A nanobody against a Lactobacillaceae acylphosphatase

The target, an acylphosphatase from Lactobacillaceae: MKPTLELIAFGTVQGVGFRWATKQIADQLGLNGSVTNLADGSVKILAQGDHHKLDQLVQQIKTAPTSAAEVTDVSLRFIKHDEFKGFSVN

The starting nanobody: DVQLQASGGGSVQAGGSLRLSCVASQNVFEGGIGGWYRQVPGSQRERVALIFMGTTFYAGSVEGRFTISRDNAKNSIYLQMNNLKPEDSAVYYCRANTDDEYWGQGTQVTVSS

The site spanned a helical stretch of the target, from His51 to Lys62, and a neighbouring strand, from Asp73 to Lys80. Target Leu54, Val58, Val74, Leu76 and Phe78 formed a hydrophobic patch bordered by polar side chains. The binder covered it with Ile33 of CDR1 and Phe52 and Phe57 of CDR2, while its framework Arg47 formed a salt bridge with target Asp73.

All structures and binding outcomes here are predictions, with no experiment behind them. Residues are numbered sequentially along each chain, not by an antibody scheme. Each trial mutated the binder, starting from the best design so far.

The first trial combined Gly54Asn, Thr55Gly and Thr56His in CDR2. The backbones of Gly54 and Thr56 had hydrogen-bonded to target Asp55 and Lys62, respectively, while Thr55 had bonded to target Asp55 and Gln59 and lain against Val58. Predicted binding was lower. Asn54 and His56 kept bonds to the same partners, but Gly55 scarcely reached the helix. Losing the threonine side chain may have mattered, although the mutations could not be judged separately.

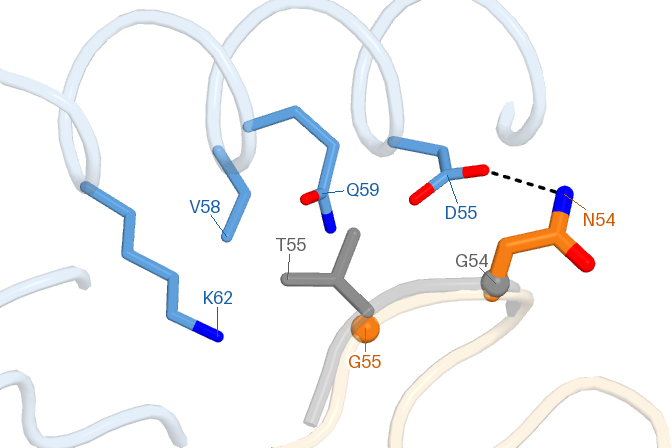
Thr55Gly and Gly54Asn beside target Asp55, Val58, Gln59 and Lys62, with old side chains gray, new ones orange and target residues blue. Dashes in these pictures mark polar contacts in a single prediction; the discussion ignores those that don't recur across predictions.

Thr55Arg changed that threonine alone. Relative to the starting design, it was predicted to bind worse. Arginine formed a salt bridge with target Asp55 and bonded to Gln59, but left Val58, and binder Gly54 lost its backbone bond. The long side chain probably disturbed the close fit of the loop by more than its charge could repay.

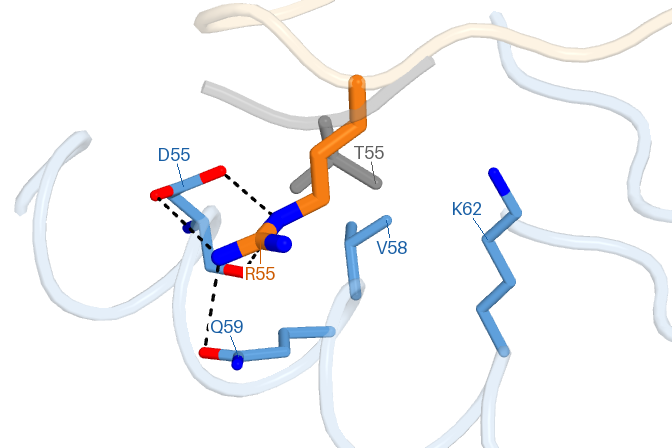
Thr55Arg with target Asp55, Val58, Gln59 and Lys62.

Met53Tyr, Thr56Asp and Phe57Asp came together in CDR2. Met53 had rested on target His51, His52 and Asp55, Thr56 had bonded to Lys62, and Phe57 had covered Val58, Lys62, Val74 and Leu76. The combination hurt predicted binding badly. Tyr53 and Asp56 preserved the old contacts. Asp57 paired with target Lys62, but gave up Val58 and Leu76 and approached the like charge of Asp73, which made it the likeliest cause.

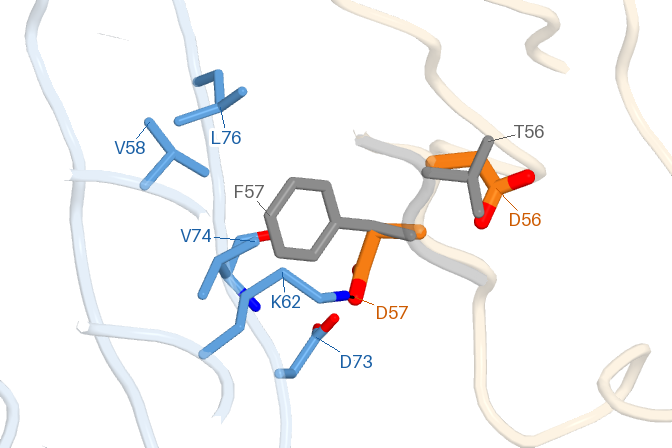
Phe57Asp and Thr56Asp with target Val58, Lys62, Asp73, Val74 and Leu76.

In CDR1, Gly31Val added a side chain where the backbone had hydrogen-bonded to target His51. Computed binding was lower. Valine kept the bond and touched the histidine, while binder Thr55 lost its bond to target Gln59. The contacts offered no clear explanation, though branching next to the backbone may have strained the loop.

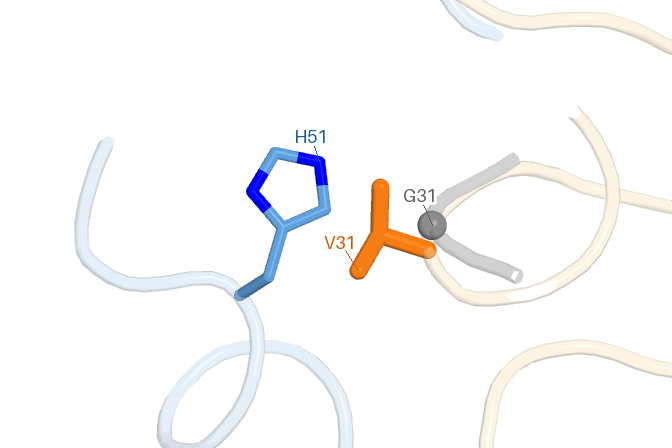
Gly31Val beside target His51.

Gly54Ser revisited the CDR2 glycine whose backbone bonded to target Asp55. This variant was expected to bind better than the starting design and became the best design so far. Serine retained the backbone bond and added bonds to target Asp55 and Gln59, while binder Thr55 let go of Gln59. A small hydroxyl side chain apparently satisfied the polar face of the helix without crowding it.

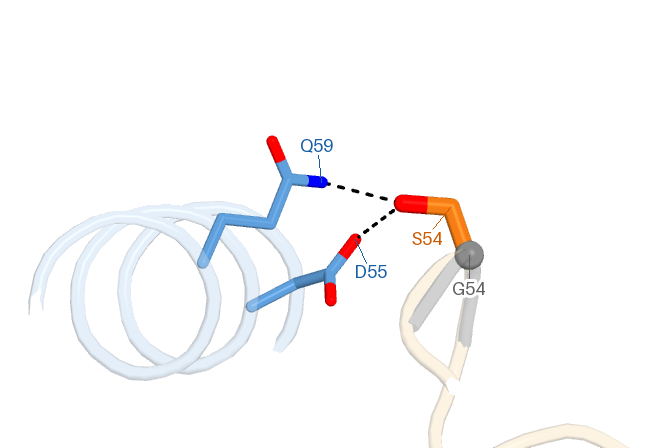
Gly54Ser with target Asp55 and Gln59.

Thr55Lys, Thr56Glu and Phe57Glu charged a run of CDR2 residues that had contacted the target helix from Asp55 to Lys62 and, through Phe57, the strand at Val74 and Leu76. The change severely hurt predicted binding. No reliable pose emerged, so new contacts could not be read. Replacing the aromatic ring with an acid was again a plausible cause, but was not isolated.

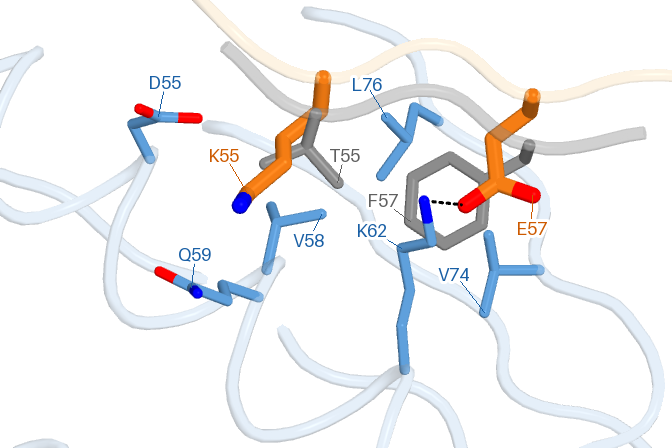
Phe57Glu and Thr55Lys with target Asp55, Val58, Gln59, Lys62, Val74 and Leu76.

Leu50Val, Phe52Leu and Thr56Glu also lay in CDR2. Leu50 had grazed target Val74 and Leu76, Phe52 had packed against Leu54, Asp55, Val58 and Phe78, and Thr56 had bonded to Lys62. Modelled binding was much lower. Val50 made no lasting contact, and Glu56 kept the backbone bond. Leu52 touched target Leu5, Leu76 and Phe78 but left the helix, suggesting that it was too small to span the patch, though the other mutations may have contributed.

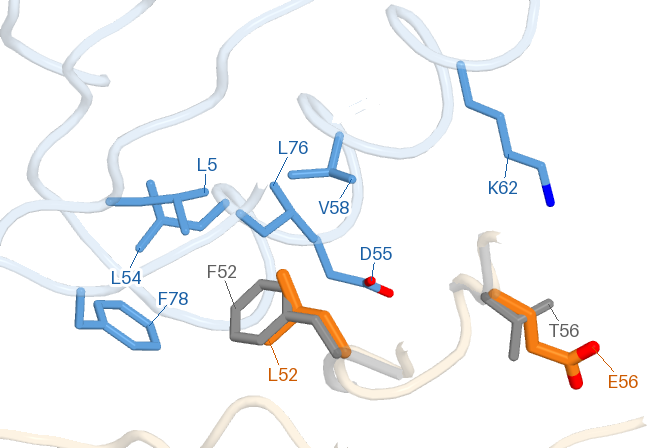
Phe52Leu and Thr56Glu with target Leu5, Leu54, Asp55, Val58, Lys62, Leu76 and Phe78.

In CDR3, Asn97Gln lengthened an amide that had lain against target Arg77 and Phe78 and hydrogen-bonded to the Phe78 backbone. The variant was predicted to bind about as well as the best design so far, and was not adopted. Glutamine reproduced these contacts, so either amide seemed able to meet the edge of the strand.

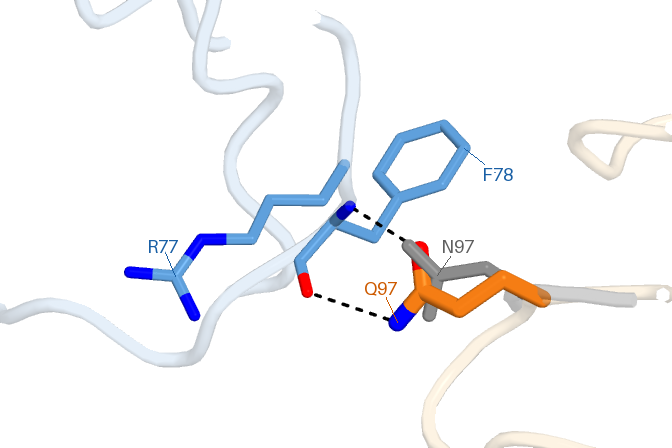
Asn97Gln with target Arg77 and Phe78.

Asp99Glu extended a CDR3 acid that had only brushed target Pro3 and Lys80. It neither helped nor hurt computed binding, and Asp99 stayed. Glutamate settled against Pro3, a contact probably too peripheral to matter.

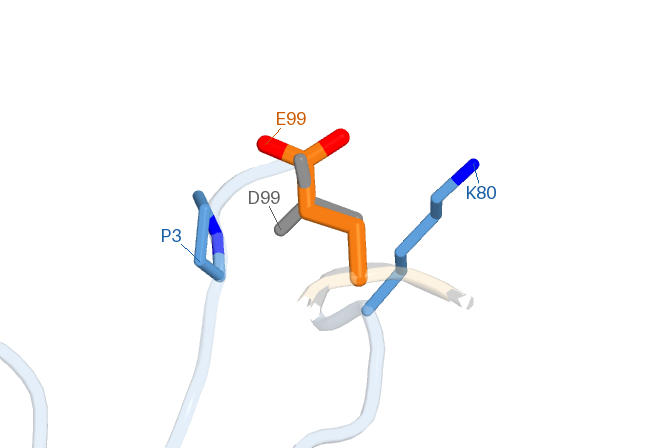
Asp99Glu with target Pro3 and Lys80.

Phe52Lys replaced the CDR2 ring lying among target Leu54, Asp55, Val58 and Phe78. Predicted binding was far lower, and the binder found no dependable pose. Although an aspartate was nearby, lysine would presumably have lost the ring's packing and paid heavily to bury its charge.

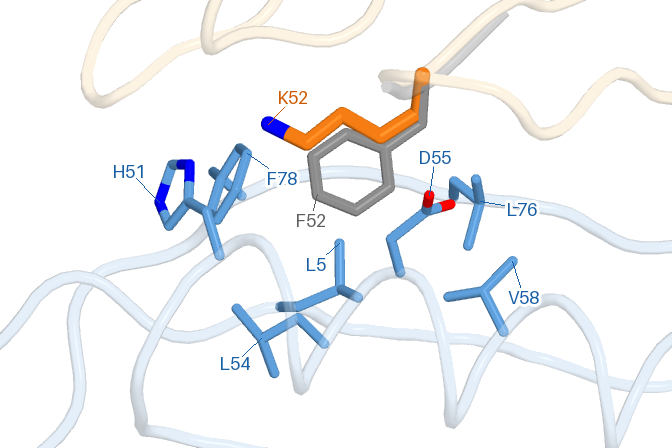
Phe52Lys, laid onto the earlier design's pose, with target Leu5, His51, Leu54, Asp55, Val58, Leu76 and Phe78.

Gly31Tyr returned to the CDR1 glycine bonded to target His51. The variant was predicted to bind better than the best design so far and took its place, carrying Ser54 along. The backbone bond disappeared, but tyrosine packed against His51, and binder Phe52 gained contact with target His51 and Leu76. Since valine had also touched the histidine, the advantage probably lay in a broad, flat ring.

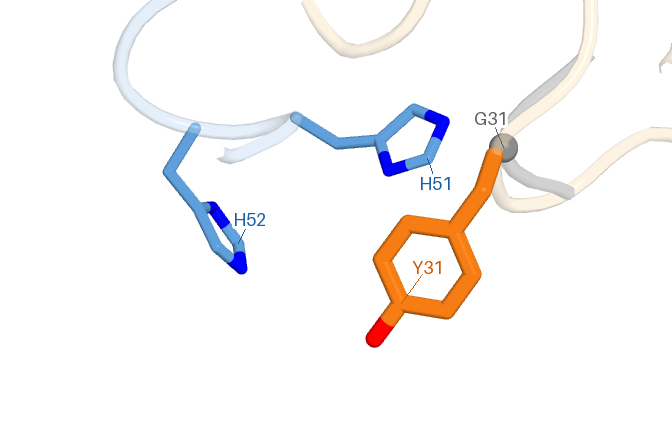
Gly31Tyr with target His51 and His52.

Asn97Tyr put the same ring in CDR3, where asparagine had touched target Phe78 and bonded to its backbone. It hurt modelled binding greatly. Tyrosine lay against target Arg77 and Phe78 without the hydrogen bond, and binder Phe52 lost touch with target Leu76. Bulk was apparently a poor substitute for the amide shared by asparagine and glutamine.

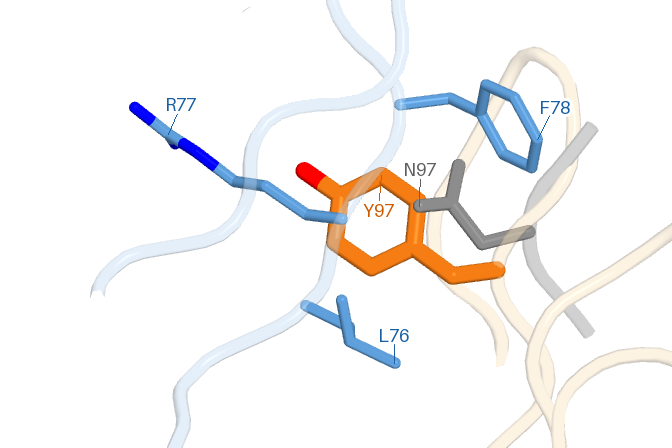
Asn97Tyr with target Leu76, Arg77 and Phe78.

Ile33Pro, Leu50Tyr and Asn97Ile altered each CDR. Ile33 had covered target Leu76, Arg77 and Phe78, Leu50 had skimmed Leu76, and Asn97 had bonded to Phe78. Predicted binding was much lower. Pro33 kept the same neighbours, Tyr50 bonded to the backbone of target Val74, and Ile97 made a backbone bond with Phe78. Binder Phe52 and Thr55, however, lost contacts with the helix. The binder may have shifted toward the strand at the helix's expense, with no single mutation clearly responsible.

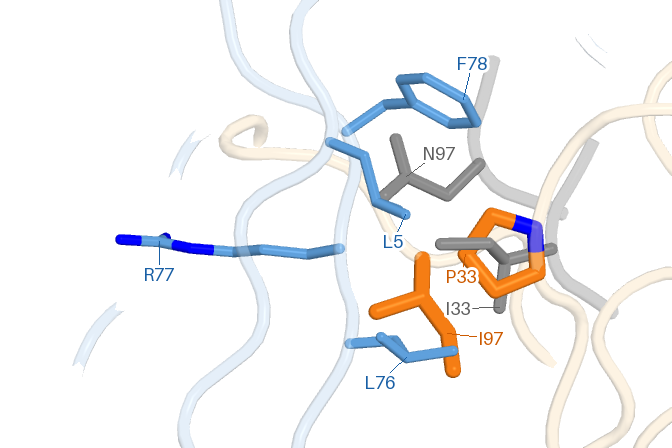
Ile33Pro and Asn97Ile with target Leu5, Leu76, Arg77 and Phe78.

Asp100Val removed a CDR3 charge that had hardly reached target Lys80. The variant was expected to bind much like the best design so far, and was set aside. Valine made no persistent contact, suggesting that this position lay outside the working interface.

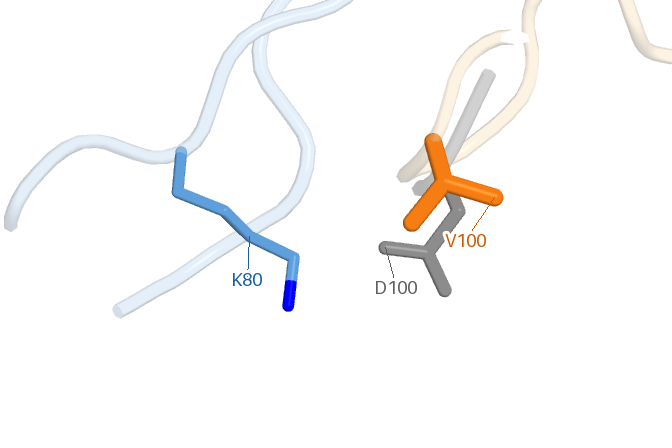
Asp100Val near target Lys80.

Phe52Arg replaced the CDR2 ring that by now touched target His51, Leu54, Asp55, Val58, Leu76 and Phe78. It hurt predicted binding severely. Arginine made a hydrogen bond to His51 but none of the ring's packing. As with lysine, a charged side chain seemed ill suited to the hydrophobic centre of the site.

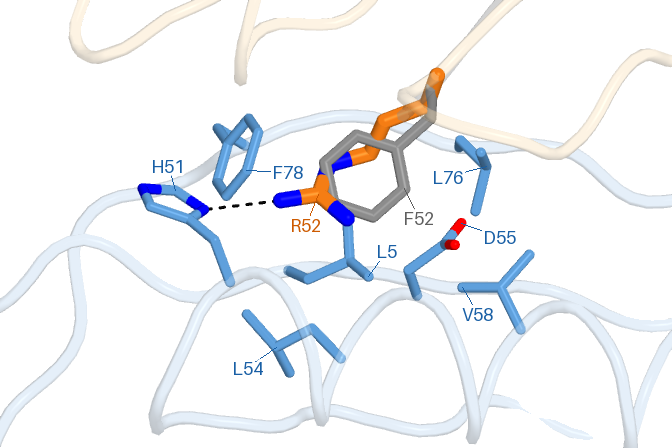
Phe52Arg with target Leu5, His51, Leu54, Asp55, Val58, Leu76 and Phe78.

Asp99Gln neutralized the CDR3 acid, which in this design rested on target Pro3. Computed binding was steady, and aspartate was retained. Glutamine touched the same proline, so the charge appeared dispensable.

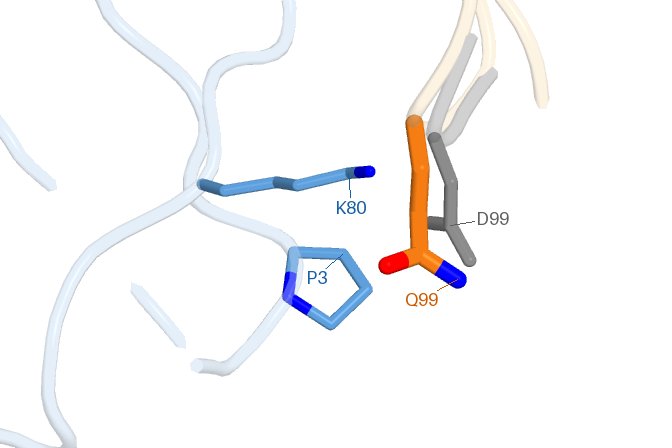
Asp99Gln with target Pro3 and Lys80.

Thr56Tyr enlarged the CDR2 residue whose backbone bonded to target Lys62. It was predicted to bind about the same as the best design so far, and was not kept. The bond survived, probably because it asked little of the side chain, and binder Phe52 lost contact with target His51 and Asp55 at no evident cost.

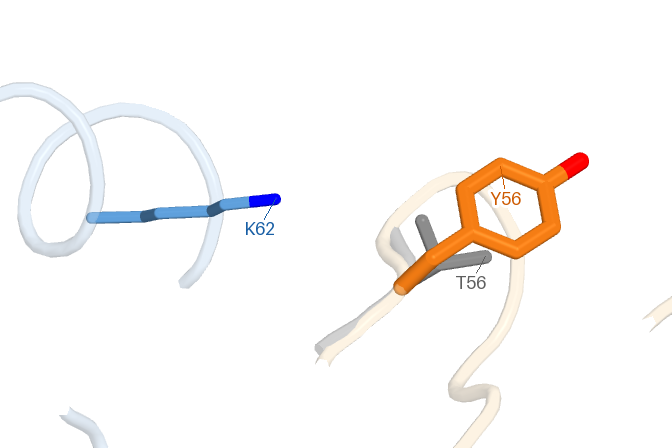
Thr56Tyr beside target Lys62.

Thr55Ser and Thr56Gly in CDR2 were joined by Thr98Gly in CDR3. Thr55 had bonded to target Asp55 and lain against Val58 and Gln59, Thr56 had bonded to Lys62, and Thr98 had grazed Phe78. Together the mutations helped predicted binding, and all were carried forward. Gly56 kept the backbone bond, Ser55 and Gly98 touched the target only lightly, and binder Ser54 traded its bond to target Gln59 for packing. These contacts did not explain the gain. Smaller residues may have let the loops settle more easily, but none could be credited individually.

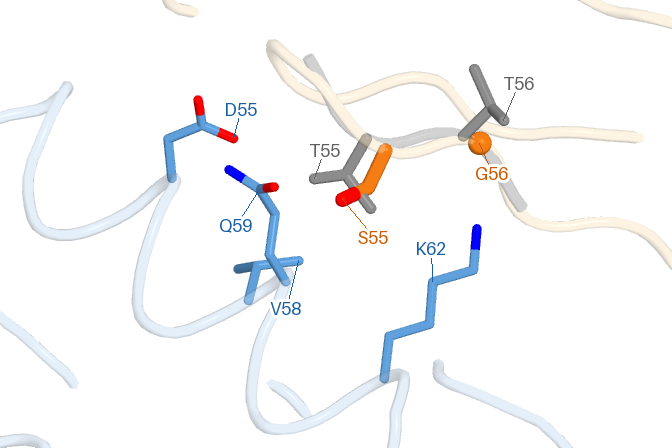
Thr55Ser and Thr56Gly with target Asp55, Val58, Gln59 and Lys62.

Tyr31Phe removed the hydroxyl from the CDR1 ring resting on target His51. Predicted binding was steady, and tyrosine remained. Phenylalanine made the same contact, supporting the inference that the ring supplied the benefit.

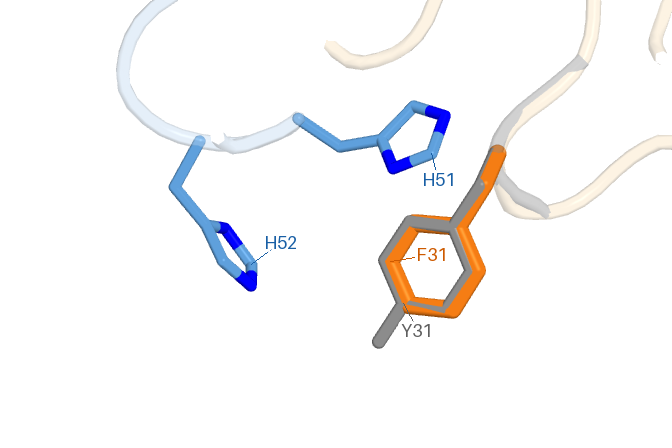
Tyr31Phe with target His51 and His52.

The best design overall carried Gly31Tyr, Gly54Ser, Thr55Ser, Thr56Gly and Thr98Gly. It was predicted to bind far better than the starting nanobody, with a confidently modelled interface.

Its sequence: DVQLQASGGGSVQAGGSLRLSCVASQNVFEYGIGGWYRQVPGSQRERVALIFMSSGFYAGSVEGRFTISRDNAKNSIYLQMNNLKPEDSAVYYCRANGDDEYWGQGTQVTVSS

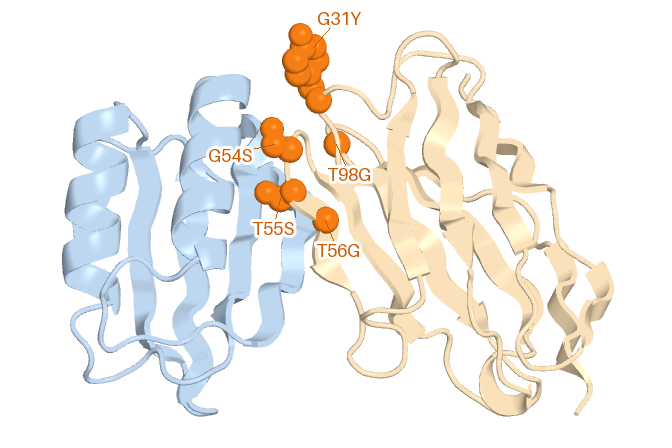
The final complex, with the target pale blue, the binder pale orange and the side chains that differ from the start as orange spheres.

The predictions favored a binder that covered the hydrophobic patch between helix and strand. Phe52, on target Leu54, Val58, Leu76 and Phe78, had the clearest support. Phe57, on target Val58, Lys62, Val74 and Leu76, also appeared important, although it was changed only in combinations. Binder Ile33 and Met53 extended the packing, and Arg47, never varied, kept its salt bridge to target Asp73.

Around this core, the predictions favored an aromatic ring at binder position 31 against target His51, a serine at 54 bonding to target Asp55, and an amide at 97 meeting the backbone of target Phe78. A small hydroxyl side chain suited binder position 55. Position 56 bonded to target Lys62 through its backbone and accepted side chains of very different sizes, while 99 and 100 did not need their charges. The changes to avoid were positive charge at 52, valine at 31, tyrosine at 97 and, probably, acids at 57 or long basic residues at 55. In these models, a new salt bridge did not make up for lost fit.